Researcher: The target is a cupin from Bacteroidota: MLIFDSERCDRTLFTGNAYNTGLVDADSVFTTAVGNVYFEPGARSNWHSHPAGQILIITDGVGYHQIEGRPVEIIKKGDVIKCPPNVRHWHGASADVGLQQLYIVPNTEKGIVNWNEAVTDKLYKSVQ

The starting binder is an antibody Fv: VH: QITLKESGPTLVKPTQTLTLTCTFSGYSISTGSSRSSWIRQPPGKALEWLASIFELGYKVYNPSLKSRLTVTKDTSKNQVVLTMTNMDPVDTATYYCARAGTGGFAYWGQGTLVTVSS VL: DIQMTQSPSSLSTSVGDRVTITCRASQDVDRFLAWYQQKPGKAPKLLIYDITTLESGVASRFSGSGSGTDFTFTISSLQPEDVATYFCQQSSNFTVTFGQGTKLEIK

Computed backbone of the complex, before any changes:
């Protein structure tokens, strides 16, 4: 687990406990947001989209990623995921093992994130 | 310990634009994940939420006031800034900034009274 | 827009009495329901979040209950320092709405 000073994510944006550390704050020179999120087992983001897409680099653990309209995918340490622009997706830890990931949001002048509804327990538990 | 302090003008004329600044101490808004909000209270009346800004700059506004409000972060100054256009005497209120804790708004500034009059 | 209707609007009772204040939401707010105390000239103070969870440092005589759209705030034994206005607050769907408040006084 990377050692960063972290803060519990806002509970209206995440189910369960997730912890965020901002690493790069986007500006006019570095038009990219970078941070780290650790998800406790069972925790996950709401559905959300990124106007310019998002890159996830899984640094530890086991979790799930789903693009709306596609099956849930298992993600694990060493995986790199690219979510296309303006596509709804969610990600989080598996039920039994936490997940640690870096996120990279490029071209932040186009907007960074749009948050939507929580991922229901029914959907989350349907992952087998 | 986390503290918040509102600053800005205390007297504004009708039609002018109000800009208020919330300065955080003991907490870095560049690395933080908590919701920061602006909430006002007219004298003797209920609290009215205006706007919130979340991690990564996601913003939500009170729908009845959305066309008049802008909330932003200035991470270099550790500040959250509210702009409200076309001020009217009915907008006279104490304006608070607040930050979410584990749940609810656990941290509040002392508030600043803004009077709107000719 | 979620409306929060709070009752009663004012309440006068005796030290040691049980106080009950109710809050009704116009739609389900899930667990995102909080209660605040506000004294004249002061910012609100968070007492309870997630319907039932006491904020750190809050006296155990304060409690919350309810679900869905109907919520109750209780002071088990009123103390002189509890004279204040009390507000409920929802934050579901990212928007925030406060109740109109209940002014609590001692007879």
């Amino acid at each position: 687990m990377l050692i960063f000073d972290s803060e519990r994510c806002d509970r209206t944006l995440f189910t369960g406990n997730a912890y965020n550390t901002g690493l790069v704050d986007a500006d006019s020179v570095f038009t990219t947001a970078v941070g780290n999120v650790y998800f406790e087992p069972g925790a996950r983001s709401n559905w959300h989209s990124h106007p310019a897409g998002q890159i996830l680099i899984i640094t530890d653990g086991v979790g799930y990623h789903q693009i709306e309209g596609r099956p849930v995918e298992i993600i694990k340490k060493g995986d790199v995921i690219k979510c296309p622009p303006n596509v709804r997706h969610w990600h989080g830890a598996s039920a039994d093992v936490g997940l640690q990931q870096l996120y990279i949001v490029p071209n932040t002048e186009k907007g960074i994130v749009n948050w939507n509804e929580a991922v229901t327990d029914k959907l989350y538990k349907s992952v087998q | 310990q986390i503290t918040l302090k509102e600053s800005g003008p205390t007297l504004v004329k009708p039609t002018q634009t109000l800009t208020l600044t919330c300065t955080f101490s003991g907490y870095s808004i560049s690395t933080g994940s908590s919701r920061s909000s602006w909430i006002r209270q007219p004298p003797g009346k209920a609290l009215e939420w205006l706007a919130s800004i979340f991690e990564l700059g996601y913003k939500v506004y009170n729908p009845s006031l959305k066309s008049r409000l802008t909330v932003t972060k200035d991470t270099s100054k550790n500040q959250v800034v509210l702009t409200m256009t076309n001020m009217d005497p009915v907008d006279t209120a104490t304006y608070y900034c607040a930050r979410a804790g584990t749940g609810g708004f656990a941290y509040w500034g002392q508030g600043t009274l803004v009077t709107v009059s000719s | 827009d979620i409306q929060m209707t709070q009752s009663p609007s004012s309440l006068s009772t005796s030290v040691g009495d049980r106080v009950t204040i109710t809050c009704r939401a116009s739609q389900d707010v899930d667990r995102f329901l909080a209660w605040y105390q506000q004294k004249p000239g002061k910012a609100p103070k968070l007492l309870i979040y997630d319907i039932t969870t006491l904020e750190s440092g809050v006296a155990s005589r304060f409690s919350g209950s309810g679900s869905g759209t109907d919520f109750t705030f209780t002071i088990s034994s009123l103390q002189p320092e509890d004279v204040a206005t009390y507000f409920c607050q929802q934050s579901s769907n990212f928007t925030v709405t406060f109740g109109q408040g209940t002014k609590l006084e001692i007879k």

Where do they meet?

Modeller: All structures and binding effects here are computed, not measured. Numbering is sequential along each chain; HC and LC mark the binder's heavy and light chains, and unprefixed residues are the target's. CDR-H1 hydrogen-bonds to E7 and N20, while CDR-H2 covers L13, Y103 and I112 through W115. CDR-H3 meets R8 and R11, and the light chain lies against R11 through L13, W115 and N116.

Researcher: Could HC R35Y/LC F32Y cost the binder some grip?

Modeller: Yes, the predicted grip loosens. Originally HC R35 grazes D10 and LC F32 rests on R11 and T12. This mutant docks differently, with HC Y35 against G69 and LC Y32 against R70 and P71, hydrogen-bonding to E73. The starting design stays.

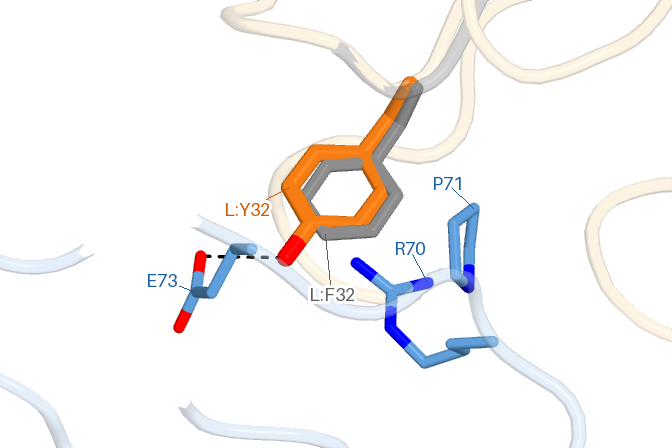
LC F32Y near target R70, P71 and E73, with the old binder overlaid on the new pose (old side chain gray, new orange, target blue). Dashes in these pictures mark polar contacts in a single prediction; some don't hold up in repeat predictions, and the text doesn't count them.

Researcher: What consequence does HC E55M have?

Modeller: Predicted binding becomes stronger. Glutamate only brushes C9, F14 and N20, whereas methionine packs against L13, F14 and N20, probably because this largely hydrophobic patch suits an uncharged side chain. HC T31 also gains a backbone hydrogen bond with G22. The substitution carries forward.

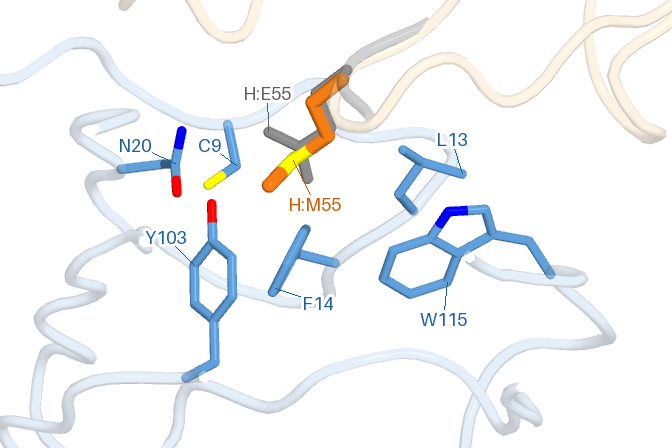
HC E55M beside target L13, F14 and N20.

Researcher: Does HC Y58W/T102D give better affinity than the best design so far?

Modeller: Yes, better predicted affinity, so both are kept. Tryptophan covers V113, N114 and W115 as tyrosine did, perhaps more fully, and HC L56 gains V113. Aspartate loses threonine's backbone hydrogen bonds to R8 and R11, though its charge may suit those arginines. Neither substitution earns the credit alone.

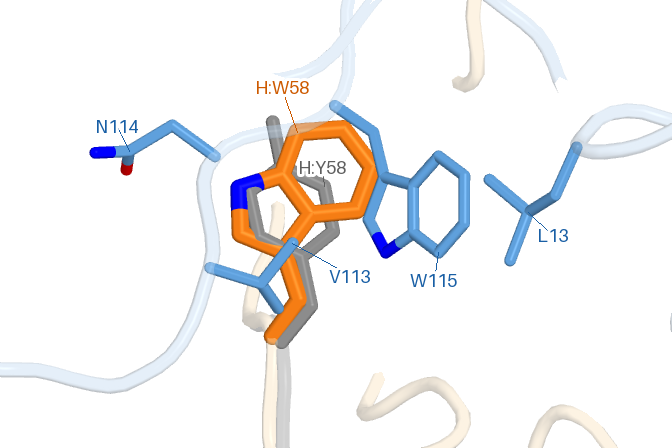
HC Y58W beside target V113, N114 and W115.

Researcher: I'm deciding whether to order HC T31L/LC F32L. Does it bind better or worse?

Modeller: Neither, it's predicted to be about the same. HC L31 trades the G22 backbone hydrogen bond for packing along G22 through D25, possibly an even exchange. LC L32 keeps phenylalanine's contacts with R11 and T12. Neither is kept.

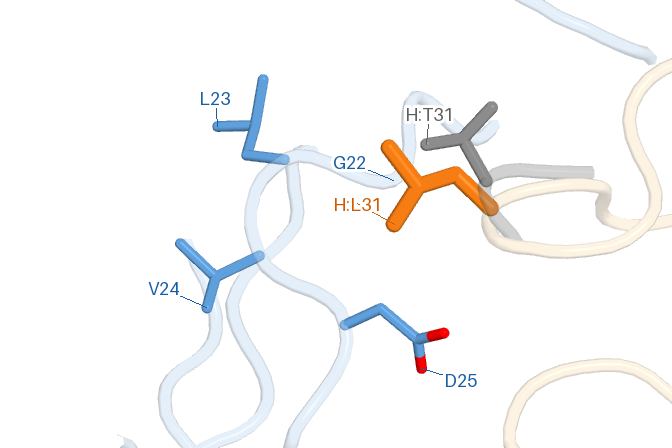
HC T31L along target G22 through D25.

Researcher: Could HC R35L/M55F loosen the grip?

Modeller: No, the modelled grip stays about as before. Leucine rests on D10, which arginine only grazed. Phenylalanine keeps F14 and N20 but exchanges C9 and L13 for Y103 and W115, while CDR-H1 rearranges its hydrogen bonds. The patch seems to tolerate an aromatic in this pairing, but the best design so far stands.

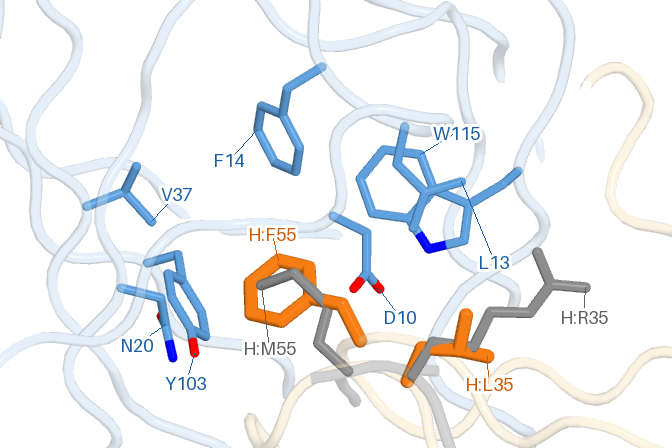
HC R35L/M55F with target D10, F14, N20, Y103 and W115.

Researcher: What does HC D102Q/LC S91T do to binding?

Modeller: Predicted binding is essentially unchanged. Glutamine hydrogen-bonds to R8, which aspartate scarcely reached, and LC position 91 remains marginal to T12. LC R31 loses a hydrogen bond to the R11 backbone, perhaps offsetting the gain. The mutant is set aside.

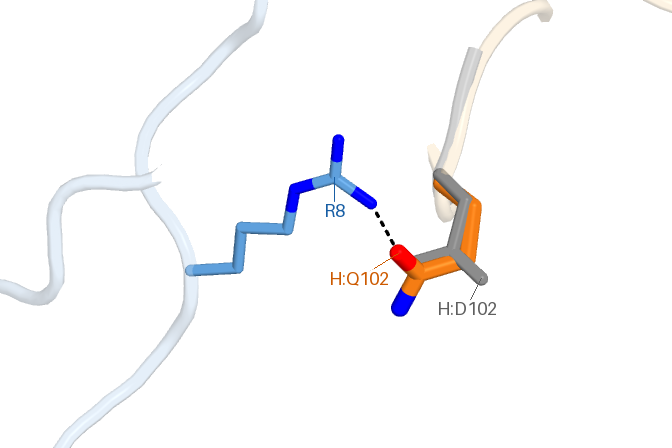
HC D102Q beside target R8.

Researcher: Does HC W58I/D102W improve affinity?

Modeller: No, computed affinity is far poorer, and both are dropped. Isoleucine retains V113 and W115 but loses N114. HC W102 adds packing and a backbone hydrogen bond to R8, yet removes a negative charge near two arginines. Losing the broad ring, the charge or both could be responsible.

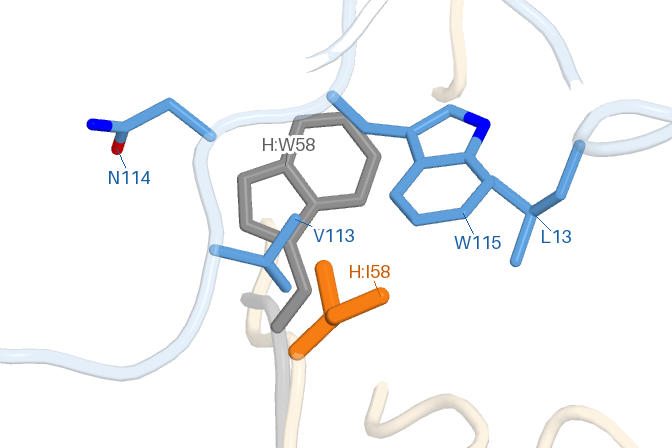
HC W58I beside target V113, N114 and W115.

Researcher: If I order HC L56W/W58H, should I expect better or worse binding?

Modeller: Worse; predicted binding drops. HC W56 reaches F14, N20 and W115 and hydrogen-bonds to Y103, but both substituted positions lose V113. HC M55 also loses F14, suggesting that tryptophan intrudes on its neighbour's patch. Neither carries forward.

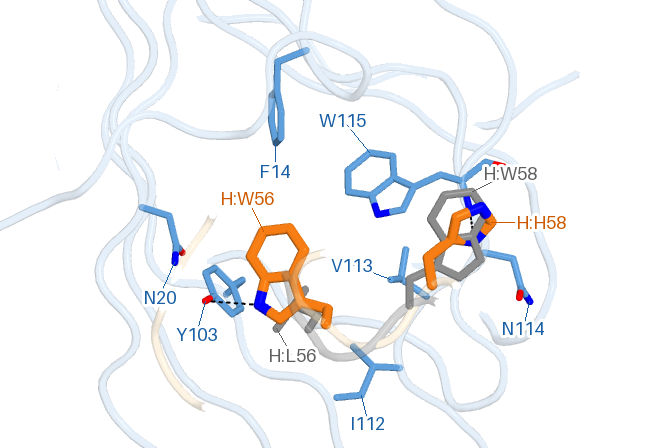
HC L56W/W58H among target F14, Y103, V113 and W115.

Researcher: Could HC M55L/LC D50W cost some grip?

Modeller: Yes, the predicted grip loosens greatly, so the pair is discarded. Methionine lay against C9, L13, F14 and N20, and aspartate formed a salt bridge with R11. The mutant cannot be placed reliably, so there are no new contacts to explain the loss.

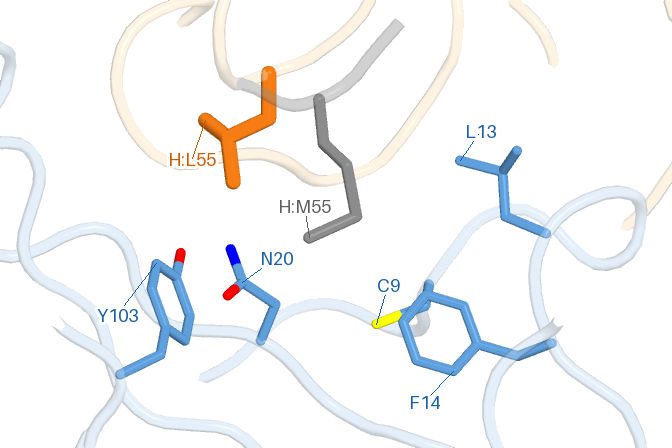
HC M55L overlaid on the earlier design's pose, near target L13, F14 and N20.

Researcher: How does HC S34Y/LC D50I affect binding?

Modeller: Modelled binding becomes stronger, making this the best design so far. Tyrosine packs against E7 in place of serine's backbone hydrogen bond, and isoleucine replaces the R11 salt bridge with packing. Charged side chains have nonpolar stems, and covering them may help. HC S30 and HC S33 gain hydrogen bonds to D25 and E7 respectively, while HC Y27 leaves E7, so no single cause stands out.

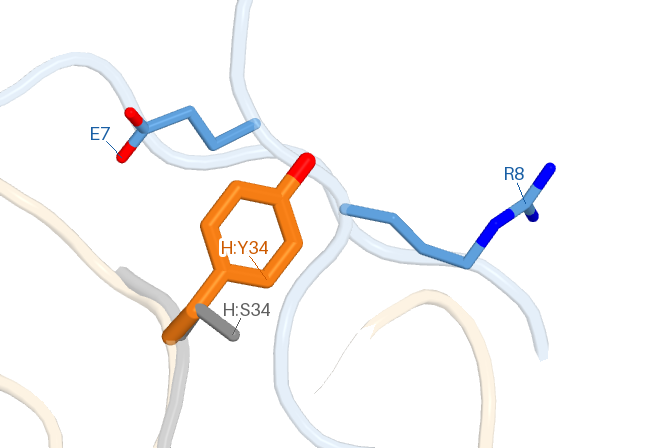
HC S34Y beside target E7 and R8.

Researcher: Does HC S30R/W58Y give better affinity than that?

Modeller: No, far poorer predicted affinity. Arginine still touches D25 but loses serine's hydrogen bond, despite the complementary charge, and HC S33 loses packing and a hydrogen bond at E7. Tyrosine keeps tryptophan's partners with a smaller ring. Either change may contribute, and neither is kept.

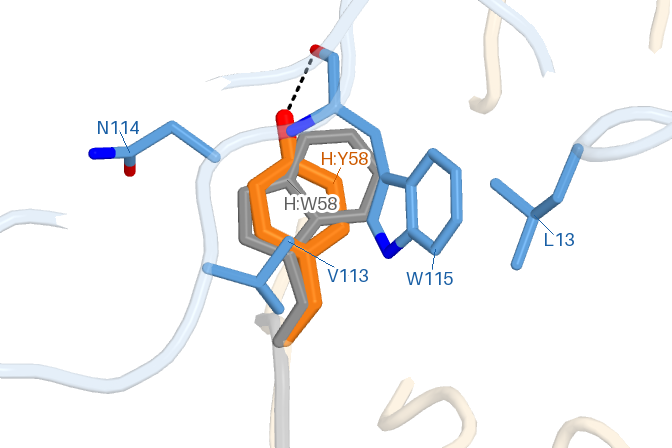
HC W58Y beside target V113, N114 and W115.

Researcher: I'm considering ordering LC F32H/F94W. Is it better or worse?

Modeller: Much worse; expected binding drops sharply, and both phenylalanines stay. LC F32 covers R11 and T12, and LC F94 sits among T12, L13, W115 and N116. Added polarity or bulk might disrupt this, but without a trustworthy pose that is conjecture.

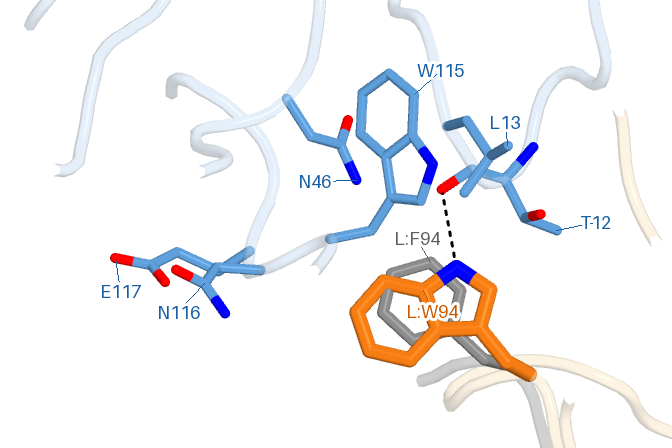
LC F94W with target T12, L13, W115 and N116.

Researcher: Could HC M55E weaken the grip?

Modeller: Yes, the computed grip loosens greatly, so methionine stays. It packs against L13, F14, N20 and W115, which glutamate merely skims, and the bond from HC S30 to D25 disappears. As a lone substitution, this supports the inference that the patch prefers a hydrophobic partner.

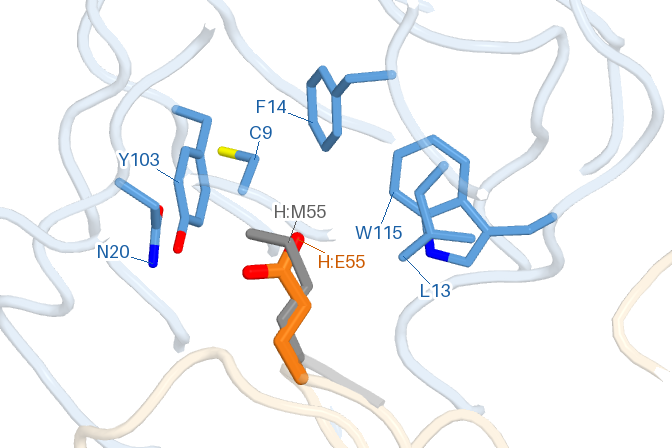
HC M55E beside target L13, F14, N20 and W115.

Researcher: What follows from HC R35P/LC S91G?

Modeller: Predicted binding becomes far weaker, and the mutant is dropped. Proline contacts D10 more fully than arginine, while glycine, like serine, hardly reaches T12. However, HC S30 and HC S33 lose hydrogen bonds to D25 and E7. Proline may distort CDR-H1, though glycine could also loosen CDR-L3.

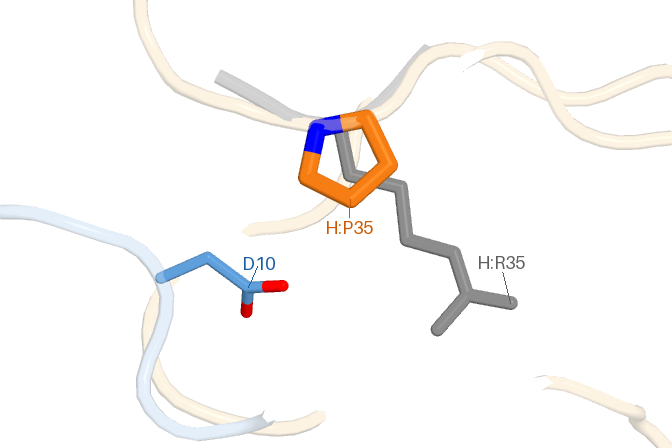
HC R35P beside target D10.

Researcher: Does HC S33R give better affinity than the best design so far?

Modeller: No, modelled affinity is far poorer, so serine stays. It fits against E7 and N20, hydrogen-bonding to both. Arginine is plausibly too large there, although no dependable pose is available to confirm it.

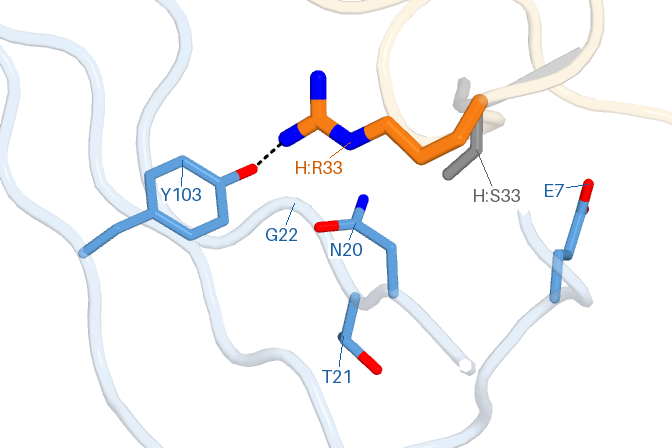
HC S33R with target E7 and N20.

Researcher: Which design is best overall?

Modeller: The one carrying HC S34Y/E55M/Y58W/T102D and LC D50I, which has a confidently modelled interface and is predicted to bind far better than the start: VH: QITLKESGPTLVKPTQTLTLTCTFSGYSISTGSYRSSWIRQPPGKALEWLASIFMLGWKVYNPSLKSRLTVTKDTSKNQVVLTMTNMDPVDTATYYCARAGDGGFAYWGQGTLVTVSS VL: DIQMTQSPSSLSTSVGDRVTITCRASQDVDRFLAWYQQKPGKAPKLLIYIITTLESGVASRFSGSGSGTDFTFTISSLQPEDVATYFCQQSSNFTVTFGQGTKLEIK

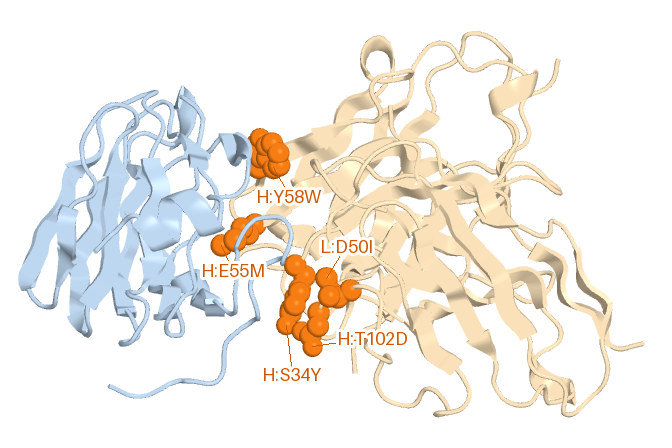
The final complex, with target pale blue, binder pale orange and side chains that differ from the start as orange spheres.

Researcher: What does this target want from a binder?

Modeller: The predictions most clearly favor a hydrophobic methionine at HC 55, against L13, F14 and W115, and a small hydrogen-bonding serine at HC 33, between E7 and N20. On evidence from paired substitutions, they also favor HC L56 and a broad ring at HC 58 over V113, LC F94 beside W115, and HC S30 bonding to D25. Around the charged loop, they favor HC Y34 covering E7, nonpolar LC F32 and LC I50 against R11, and HC D102, which forms a salt bridge with R8 in the final model. They argue against glutamate at HC 55 and arginine at HC 33 and, less directly, against smaller side chains at HC 58, extra bulk at HC 56 or LC 94, and proline at HC 35.